# Side-chain substitutions in a minibinder against a bacterial response regulatory domain

The surface that this three-helix minibinder covered on its target, a bacterial response regulatory domain-containing protein, spanned a helix and its neighbouring loops. It had a hydrophobic centre, with an acidic pocket at one end and two exposed aspartates at the other.

Target sequence: MCVLIVEDEPLVRTMAADIFIDAGYRVYEACDASDALTILEGRDDIGAVFTDIEMPGMTGLALASAVRGRWPSMAVLVTSGRVRPGPGELPEGAGYIAKPYMPDELVNQLGELVTQEK

Starting binder: MAELAAALIRKMGTAEGLYVWLQLGLRWVRRRLREVAASAGRNSPRGRRATRELRRLERIIVALIRYLEAQ

Backbone model:
């Protein structure tokens, strides 16, 4: 099963990718929401999306909503450093993890969401 | 370095948040380097690539920590 990482900052994206690879996932990387949707439309081996809220163009909250609507079984985990989503801003079933996160915390939260969607 | 640090502060919310993230990241990268070095596949193409990528990350993280400590 693959995790799609959506993050515009290369260092943050690379660290997340390495954390998930170490945990046994395969990963795809996207630098914005448009790229993420293209990858999702072209692949059937993605079970989870990990997205930052603050990105150029479509926000990670908008992306999370679109993903939950189009792929209802997709686990979605949203992260941010500046902007914390308010009540109801996350789509149903999506999780949230604040930056800075511990690597073990990231893996555990994604794993719980993936289990929840099976 | 200053441009990268400013961009990362925006992503982490605060300079203190970035510092914490970098310290956690450094410990994680160094643990991963030790694990790869101890693995049977450390000299395979996959193992060598992992080592190169992790050492690049380590260098960037150390440089950023030093930059922030000098501020």
């Amino acid at each position: 099963m693959c995790v799609l990482i959506v993050e515009d900052e290369p260092l943050v994206r690379t660290m997340a990718a390495d954390i998930f690879i170490d945990a046994g996932y395969r990963v795809y990387e996207a630098c914005d929401a448009s790229d993420a949707l293209t990858i999702l439309e072209g692949r059937d081996d993605i079970g989870a999306v990990f997205t930052d809220i603050e990105m150029p163009g479509m926000t990670g909250l908008a992306l999370a909503s679109a993903v939950r609507g189009r792929w209802p079984s997709m686990a979605v985990l949203v992260t941010s450093g500046r902007v914390r989503p308010g009540p109801g801003e996350l789509p149903e079933g999506a999780g949230y993890i604040a930056k800075p996160y511990m690597p073990d915390e990231l893996v555990n939260q994604l794993g719980e969401l993936v289990t929840q969607e099976k | 370095m200053a441009e990268l640090a400013a961009a990362l502060i925006r992503k982490m919310g605060t300079a203190e948040g970035l510092y914490v993230w970098l310290q956690l990241g450094l410990r994680w990268v160094r643990r991963r380097l030790r694990e790869v070095a101890a693995s049977a596949g450390r000299n395979s193409p996959r193992g060598r690539r992992a080592t190169r990528e992790l050492r690049r990350l380590e260098r960037i993280i150390v440089a950023l920590i030093r930059y922030l400590e000098a501020q």

All structures and outcomes here were computed, and none was tested experimentally.

At the start, the binder's Trp21 and Trp28 lay around target Met15, in the hydrophobic centre. Binder Lys11 reached the acidic pocket, while Arg31 and Arg32 paired with target Asp22. Each round altered the working design, the best variant so far, and was judged against it.

## Round 1: G25I

Gly25, in the binder's second helix, only grazed target Met15. Carrying G25I, the binder was predicted to bind worse than the working design. The isoleucine packed against target Met15 and Pro103, but binder Trp21 lost target Leu11 and binder Val29 lost Met15. Despite new contacts elsewhere, the added bulk probably disturbed the neighbouring packing.

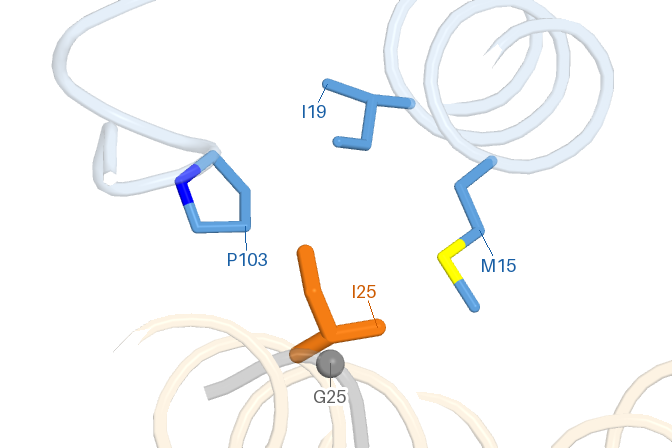
G25I, with the old residue in gray, the new one in orange and target Met15, Ile19 and Pro103 in blue. Only one of the repeated predictions is pictured each time, with dashes for its possible hydrogen bonds; a bond that most other predictions lack is treated as absent in the text.

## Round 2: G25S and E53F

Binder Gly25 had only its faint contact with target Met15, and Glu53, in the third helix, had no steady partner. With G25S and E53F, the binder was computed to bind more strongly, and it became the working design.

Ser25 packed against target Met15 and Phe53 against target Thr14. Binder Trp28 traded packing for a hydrogen bond with target Asp18, and binder Leu8 lost target Leu11. Serine may have filled a small gap, while phenylalanine replaced a negative charge near an acidic surface, but neither substitution was tested alone.

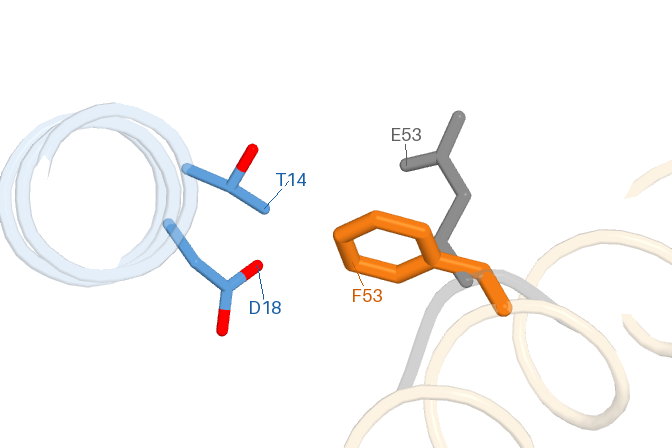
E53F beside target Thr14 and Asp18.

## Round 3: K11T and L24V

Lys11, in the binder's first helix, formed salt bridges with target Glu7, Asp8 and Asp52. It also packed against target Glu9, hydrogen-bonded to the Glu54 backbone and sat near the like charge of Lys99. Leu24, in the second helix, rested on target Met102.

Against the working design, the K11T and L24V variant tied on predicted affinity and was not kept. Thr11 only brushed the pocket, while Val24 touched target Met102 and Pro103. The salt bridges may have been worth little overall, given the cost of stripping water from charged groups and the nearby repulsion.

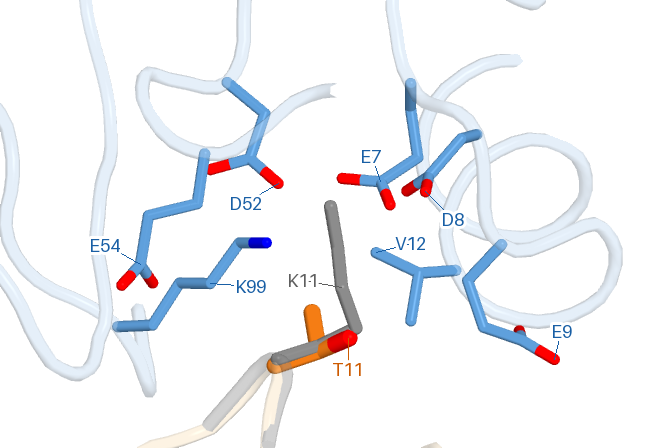
K11T among target Glu7, Asp8, Asp52 and Lys99.

## Round 4: R32E and L54F

Arg32, in the binder's second helix, made a salt bridge with target Asp18 and packed against Asp22. Leu54, in the third helix, hardly reached Asp18. Together, R32E and L54F hurt predicted binding severely. Phe54 packed against Asp18, but Glu32 placed a negative charge beside both aspartates. Repulsion was the likelier cause, though this round did not separate the two substitutions.

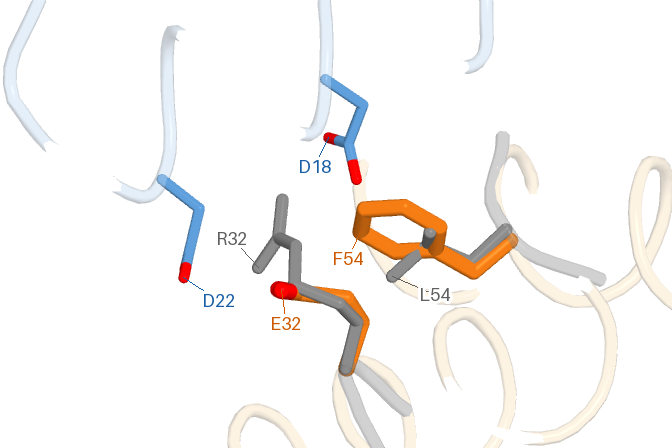
R32E and L54F opposite target Asp18 and Asp22.

## Round 5: K11I

This substitution removed binder Lys11 and its salt bridges to the acidic pocket. Incorporating K11I sharply reduced the modelled affinity. Isoleucine packed against target Glu9 and Lys99, and its bulky nonpolar side chain may have shielded charged groups from water without offering them a partner.

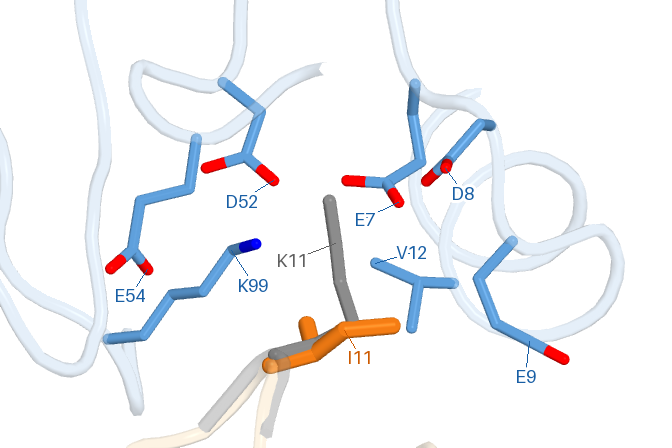
K11I with target Glu7, Glu9, Asp52 and Lys99.

## Round 6: K11A

The same salt-bridging lysine was cut back to a methyl group. With K11A, the binder was expected to bind the target much as before, and the working design kept its lysine. Ala11 packed against target Glu9 and made a backbone hydrogen bond to target Lys99, while binder Leu8 regained target Leu11. The salt bridges thus appeared dispensable, suggesting that isoleucine had suffered mainly for what it added.

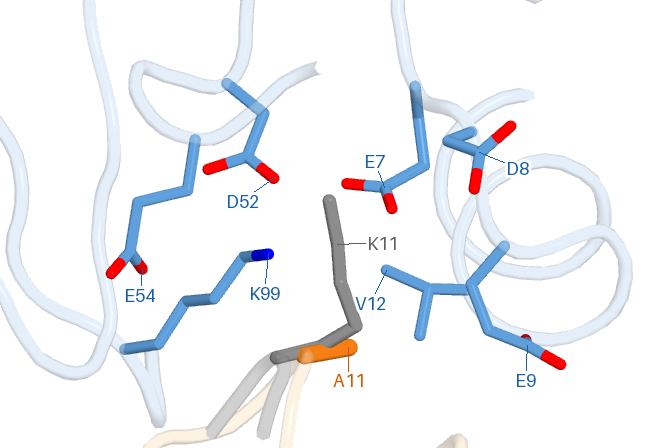
K11A near target Glu7, Glu9 and Lys99.

## Round 7: L24K and L64D

Binder Leu24 lay against target Met102, and Leu64, in the third helix, skimmed target Leu11. Carrying L24K and L64D, the binder was predicted to bind far worse. It could not be placed reliably on the target, so its new contacts were unknown. Either charge might have disrupted hydrophobic packing, at the interface or within the binder.

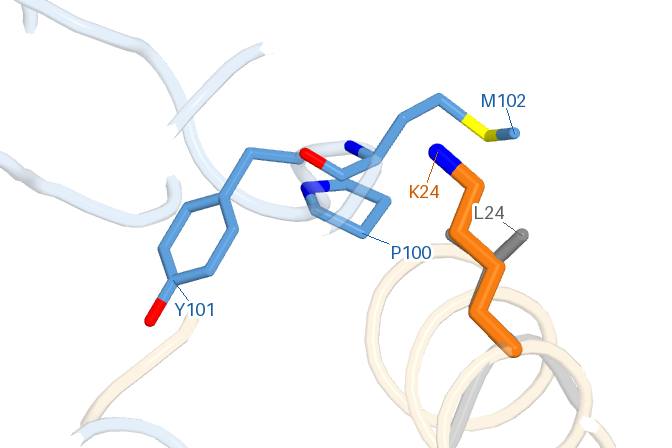
L24K, laid onto the earlier design's pose, with target Pro100, Tyr101 and Met102.

## Round 8: K11L and L24K

These substitutions swapped the binder's lysine at the acidic pocket with its leucine on target Met102. The resulting binder was computed to bind much more weakly than the working design, and no dependable bound structure emerged. Both changes were plausible culprits, since one put nonpolar bulk among charges and the other put a charge on a nonpolar patch.

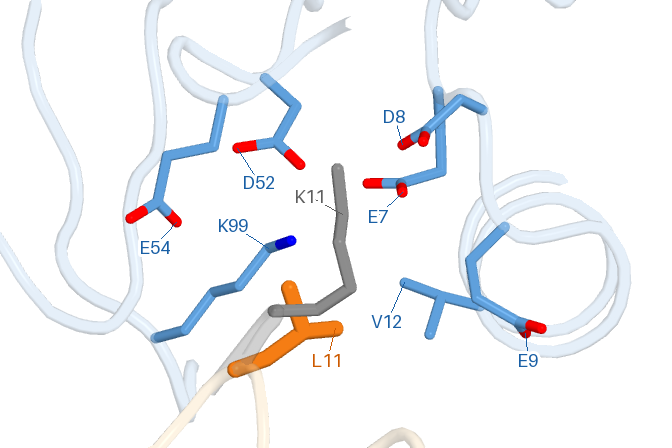
K11L with target Glu7, Asp8, Asp52 and Lys99.

## Round 9: T14E

The binder's own Thr14, in the loop between its first two helices, made no lasting contact with the target. Against the working design, the T14E variant lost on predicted affinity. Glutamate found no steady partner either, so the contacts did not explain the result.

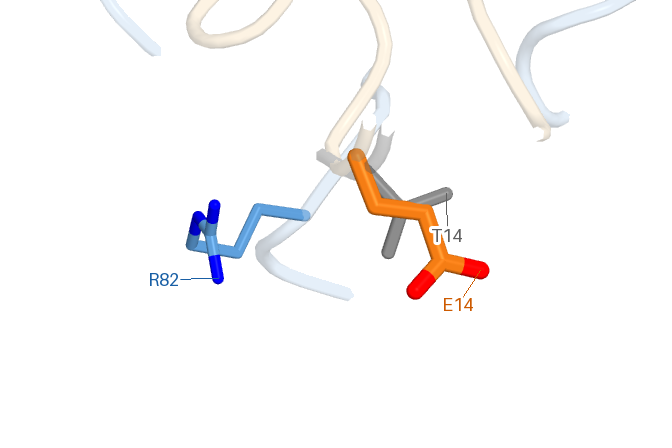
T14E in the binder, near target Arg82.

## Round 10: L24K and R27A

In the binder's second helix, Leu24 covered target Met102, while Arg27 had no regular contact. The combination of L24K and R27A hurt modelled binding badly.

Lys24 still lay against Met102, and Ala27 stayed clear of the target. Among other shifts, target Asp18 lost its hydrogen bond with binder Trp28 and its salt bridge with binder Arg32. Every variant containing L24K had fared far worse, which suggested a need for a nonpolar residue here, although L24K was never tested alone.

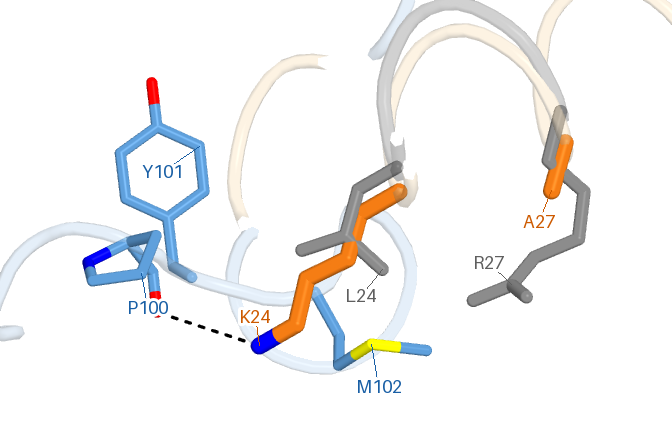
L24K and R27A with target Pro100, Tyr101 and Met102.

## Round 11: K11Y and S25W

Binder Lys11 occupied the acidic pocket, and Ser25 sat against target Met15. Incorporating K11Y and S25W greatly reduced predicted affinity and left the binder's position uncertain. Isoleucine had already been unfavourable at each site, so either aromatic ring may have been too large.

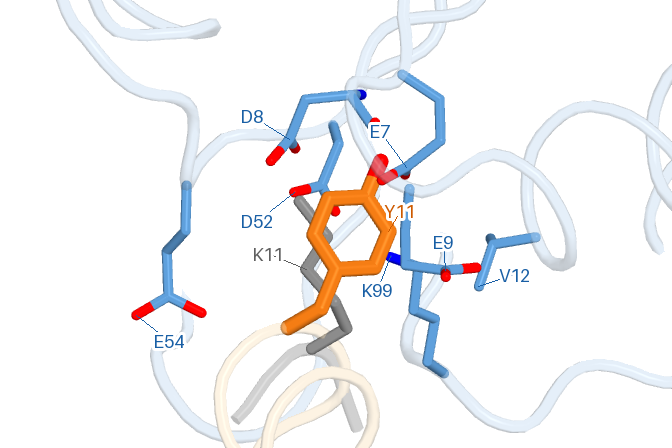
K11Y, laid onto the earlier design's pose, with target Glu7, Asp8, Asp52 and Lys99.

## Round 12: K11I and R27V

Binder Lys11 bridged the target's acidic residues, whereas Arg27 had no steady contact. With K11I and R27V, the binder was expected to bind the target less avidly. Ile11 again touched target Glu9 and Lys99, probably with the same polarity mismatch. The loss was milder than with K11I alone, but Val27 made no stable target contact that could explain why.

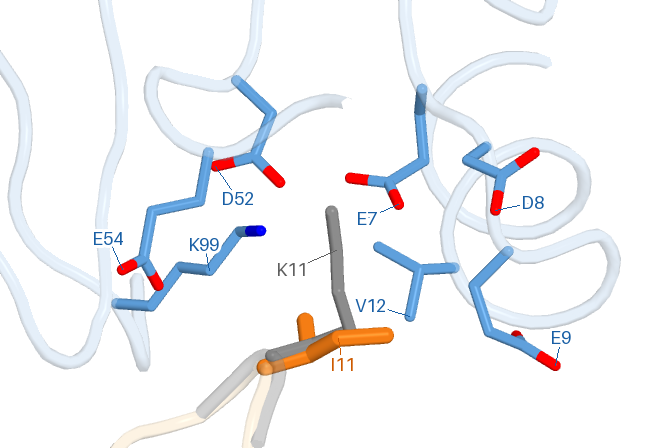
K11I beside target Glu9, Asp52 and Lys99.

## Round 13: R31K

Arg31, in the binder's second helix, formed a salt bridge with target Asp22. Carrying R31K, the binder was predicted to bind like the working design, which stayed unchanged. Lysine preserved the bridge, so either positive side chain appeared to serve.

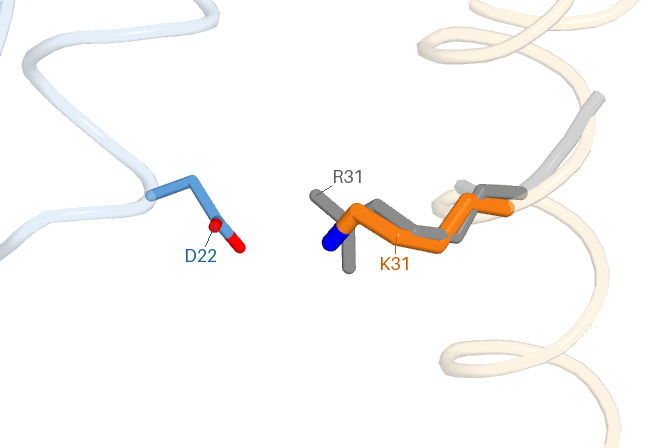
R31K facing target Asp22.

## Round 14: I60F

Ile60, in the third helix of the working design, made only glancing contact with target Leu11. The I60F binder was computed to bind more weakly. Phenylalanine packed against Leu11, but binder Leu57 shifted from target Thr14 to Met15. The ring may have gained its contact by nudging the helix out of a better position.

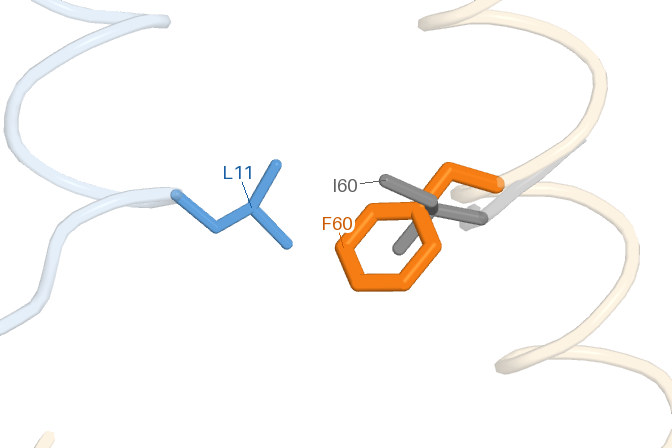
I60F next to target Leu11.

## Round 15: K11E and L54S

Binder Lys11 paired with target Glu7, Asp8 and Asp52, and binder Leu54 lightly touched target Asp18. Against the working design, the K11E and L54S variant lost on predicted affinity.

Glu11 gained a salt bridge with target Lys99 but faced the pocket's negative charges. Ser54 made no steady contact, and Asp18 lost its polar links to binder Trp28 and Arg32. Either the repulsion or the loosening around Asp18 could have been responsible.

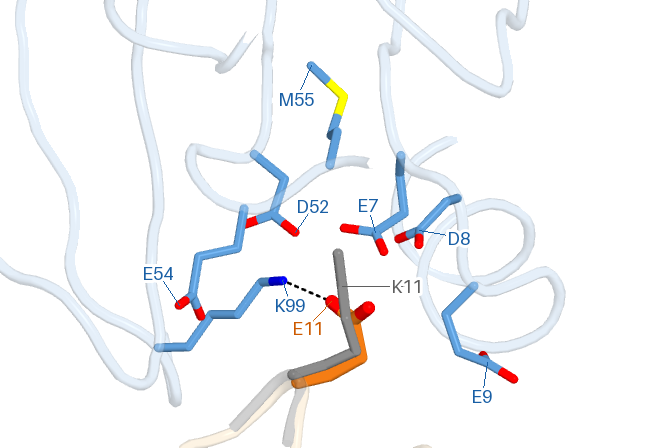
K11E among target Glu7, Asp8, Asp52 and Lys99.

## Round 16: L54F

Binder Leu54, with its marginal contact to target Asp18, was now replaced alone. The L54F change helped predicted binding and entered the working design. Phe54 packed against Asp18, probably because the larger ring spanned a gap that leucine left open. This also pointed to R32E as the source of the loss in round 4, where it had apparently masked a useful substitution.

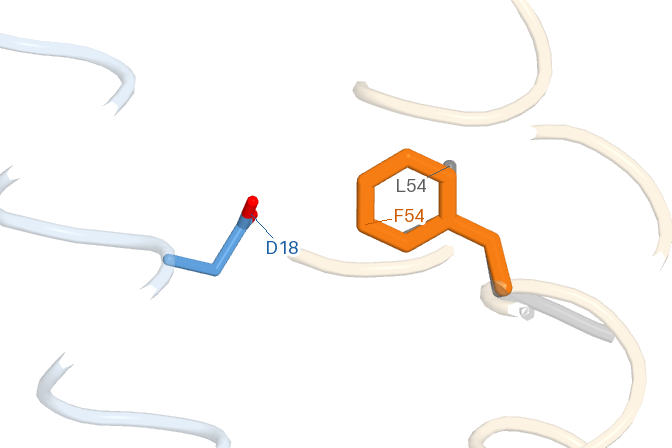
L54F beside target Asp18.

## Round 17: G17I

Gly17, in the binder's second helix, just reached target Pro100. Incorporating G17I reduced the modelled affinity steeply. Isoleucine packed against Pro100, and binder Lys11 no longer lay near target Lys99. Neither change looked harmful in itself, but the side chain may have prevented a close approach that glycine allowed.

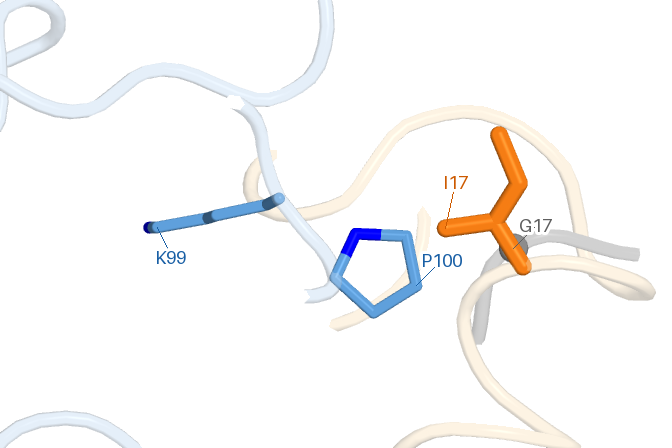
G17I with target Lys99 and Pro100.

## Round 18: L8E and G13A

Leu8, in the binder's first helix, rested against target Glu9, and Gly13, in the following loop, brushed target Gly81 and Arg82. With L8E and G13A, the binder was expected to bind far less avidly, and no trustworthy complex was obtained. Glutamate may have been repelled by Glu9, or alanine may have strained a turn suited to glycine.

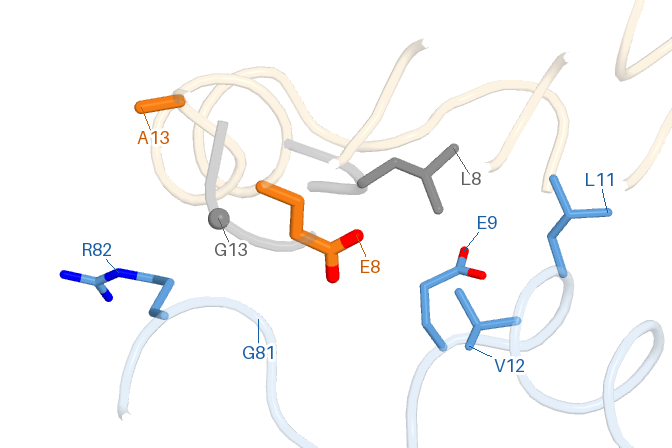
L8E and G13A, laid onto the earlier design's pose, with target Glu9, Leu11, Gly81 and Arg82.

## The final design

The best design was that of round 16. It carried G25S, E53F and L54F, had a confidently modelled interface and was predicted to bind far better than the starting binder.

Final sequence: MAELAAALIRKMGTAEGLYVWLQLSLRWVRRRLREVAASAGRNSPRGRRATRFFRRLERIIVALIRYLEAQ

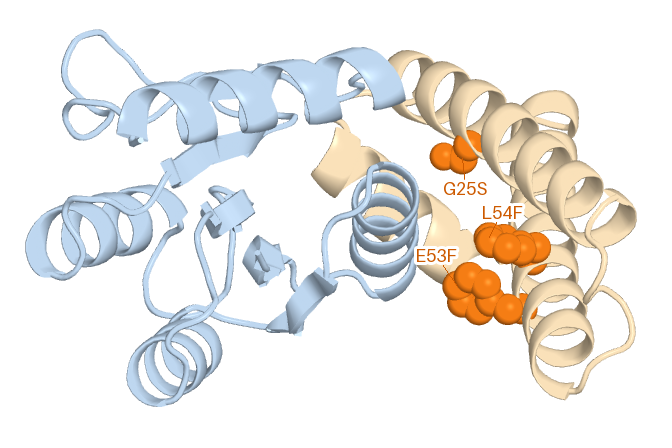
The final complex, with the target in pale blue, the binder in pale orange and the side chains that differ from the start as orange spheres.

## What this target wanted from a binder

The predictions favoured a hydrophobic centre. Binder Met12, Val20, Trp21, Trp28 and Val29, which were never varied, covered the patch around target Val12, Met15 and Pro100. Binder position 24 appeared to need a nonpolar residue, such as leucine or valine, against target Met102. Small residues suited the close approaches, with glycine at binder position 17 and serine or glycine at 25.

Along the target helix, the predictions favoured positive charges facing Asp18 and Asp22, supplied by binder Arg32 and by arginine or lysine at 31. They also favoured binder Phe54 against target Asp18 and, in combination with Ser25, Phe53 against target Thr14. At the acidic pocket, binder position 11 accepted lysine or a small residue.

The predictions argued against large hydrophobic residues at binder positions 11, 17 and 25, phenylalanine at 60 and glutamate at 14. On the less direct evidence of paired substitutions, they also disfavoured lysine at 24 and negative charges facing the target's acidic residues.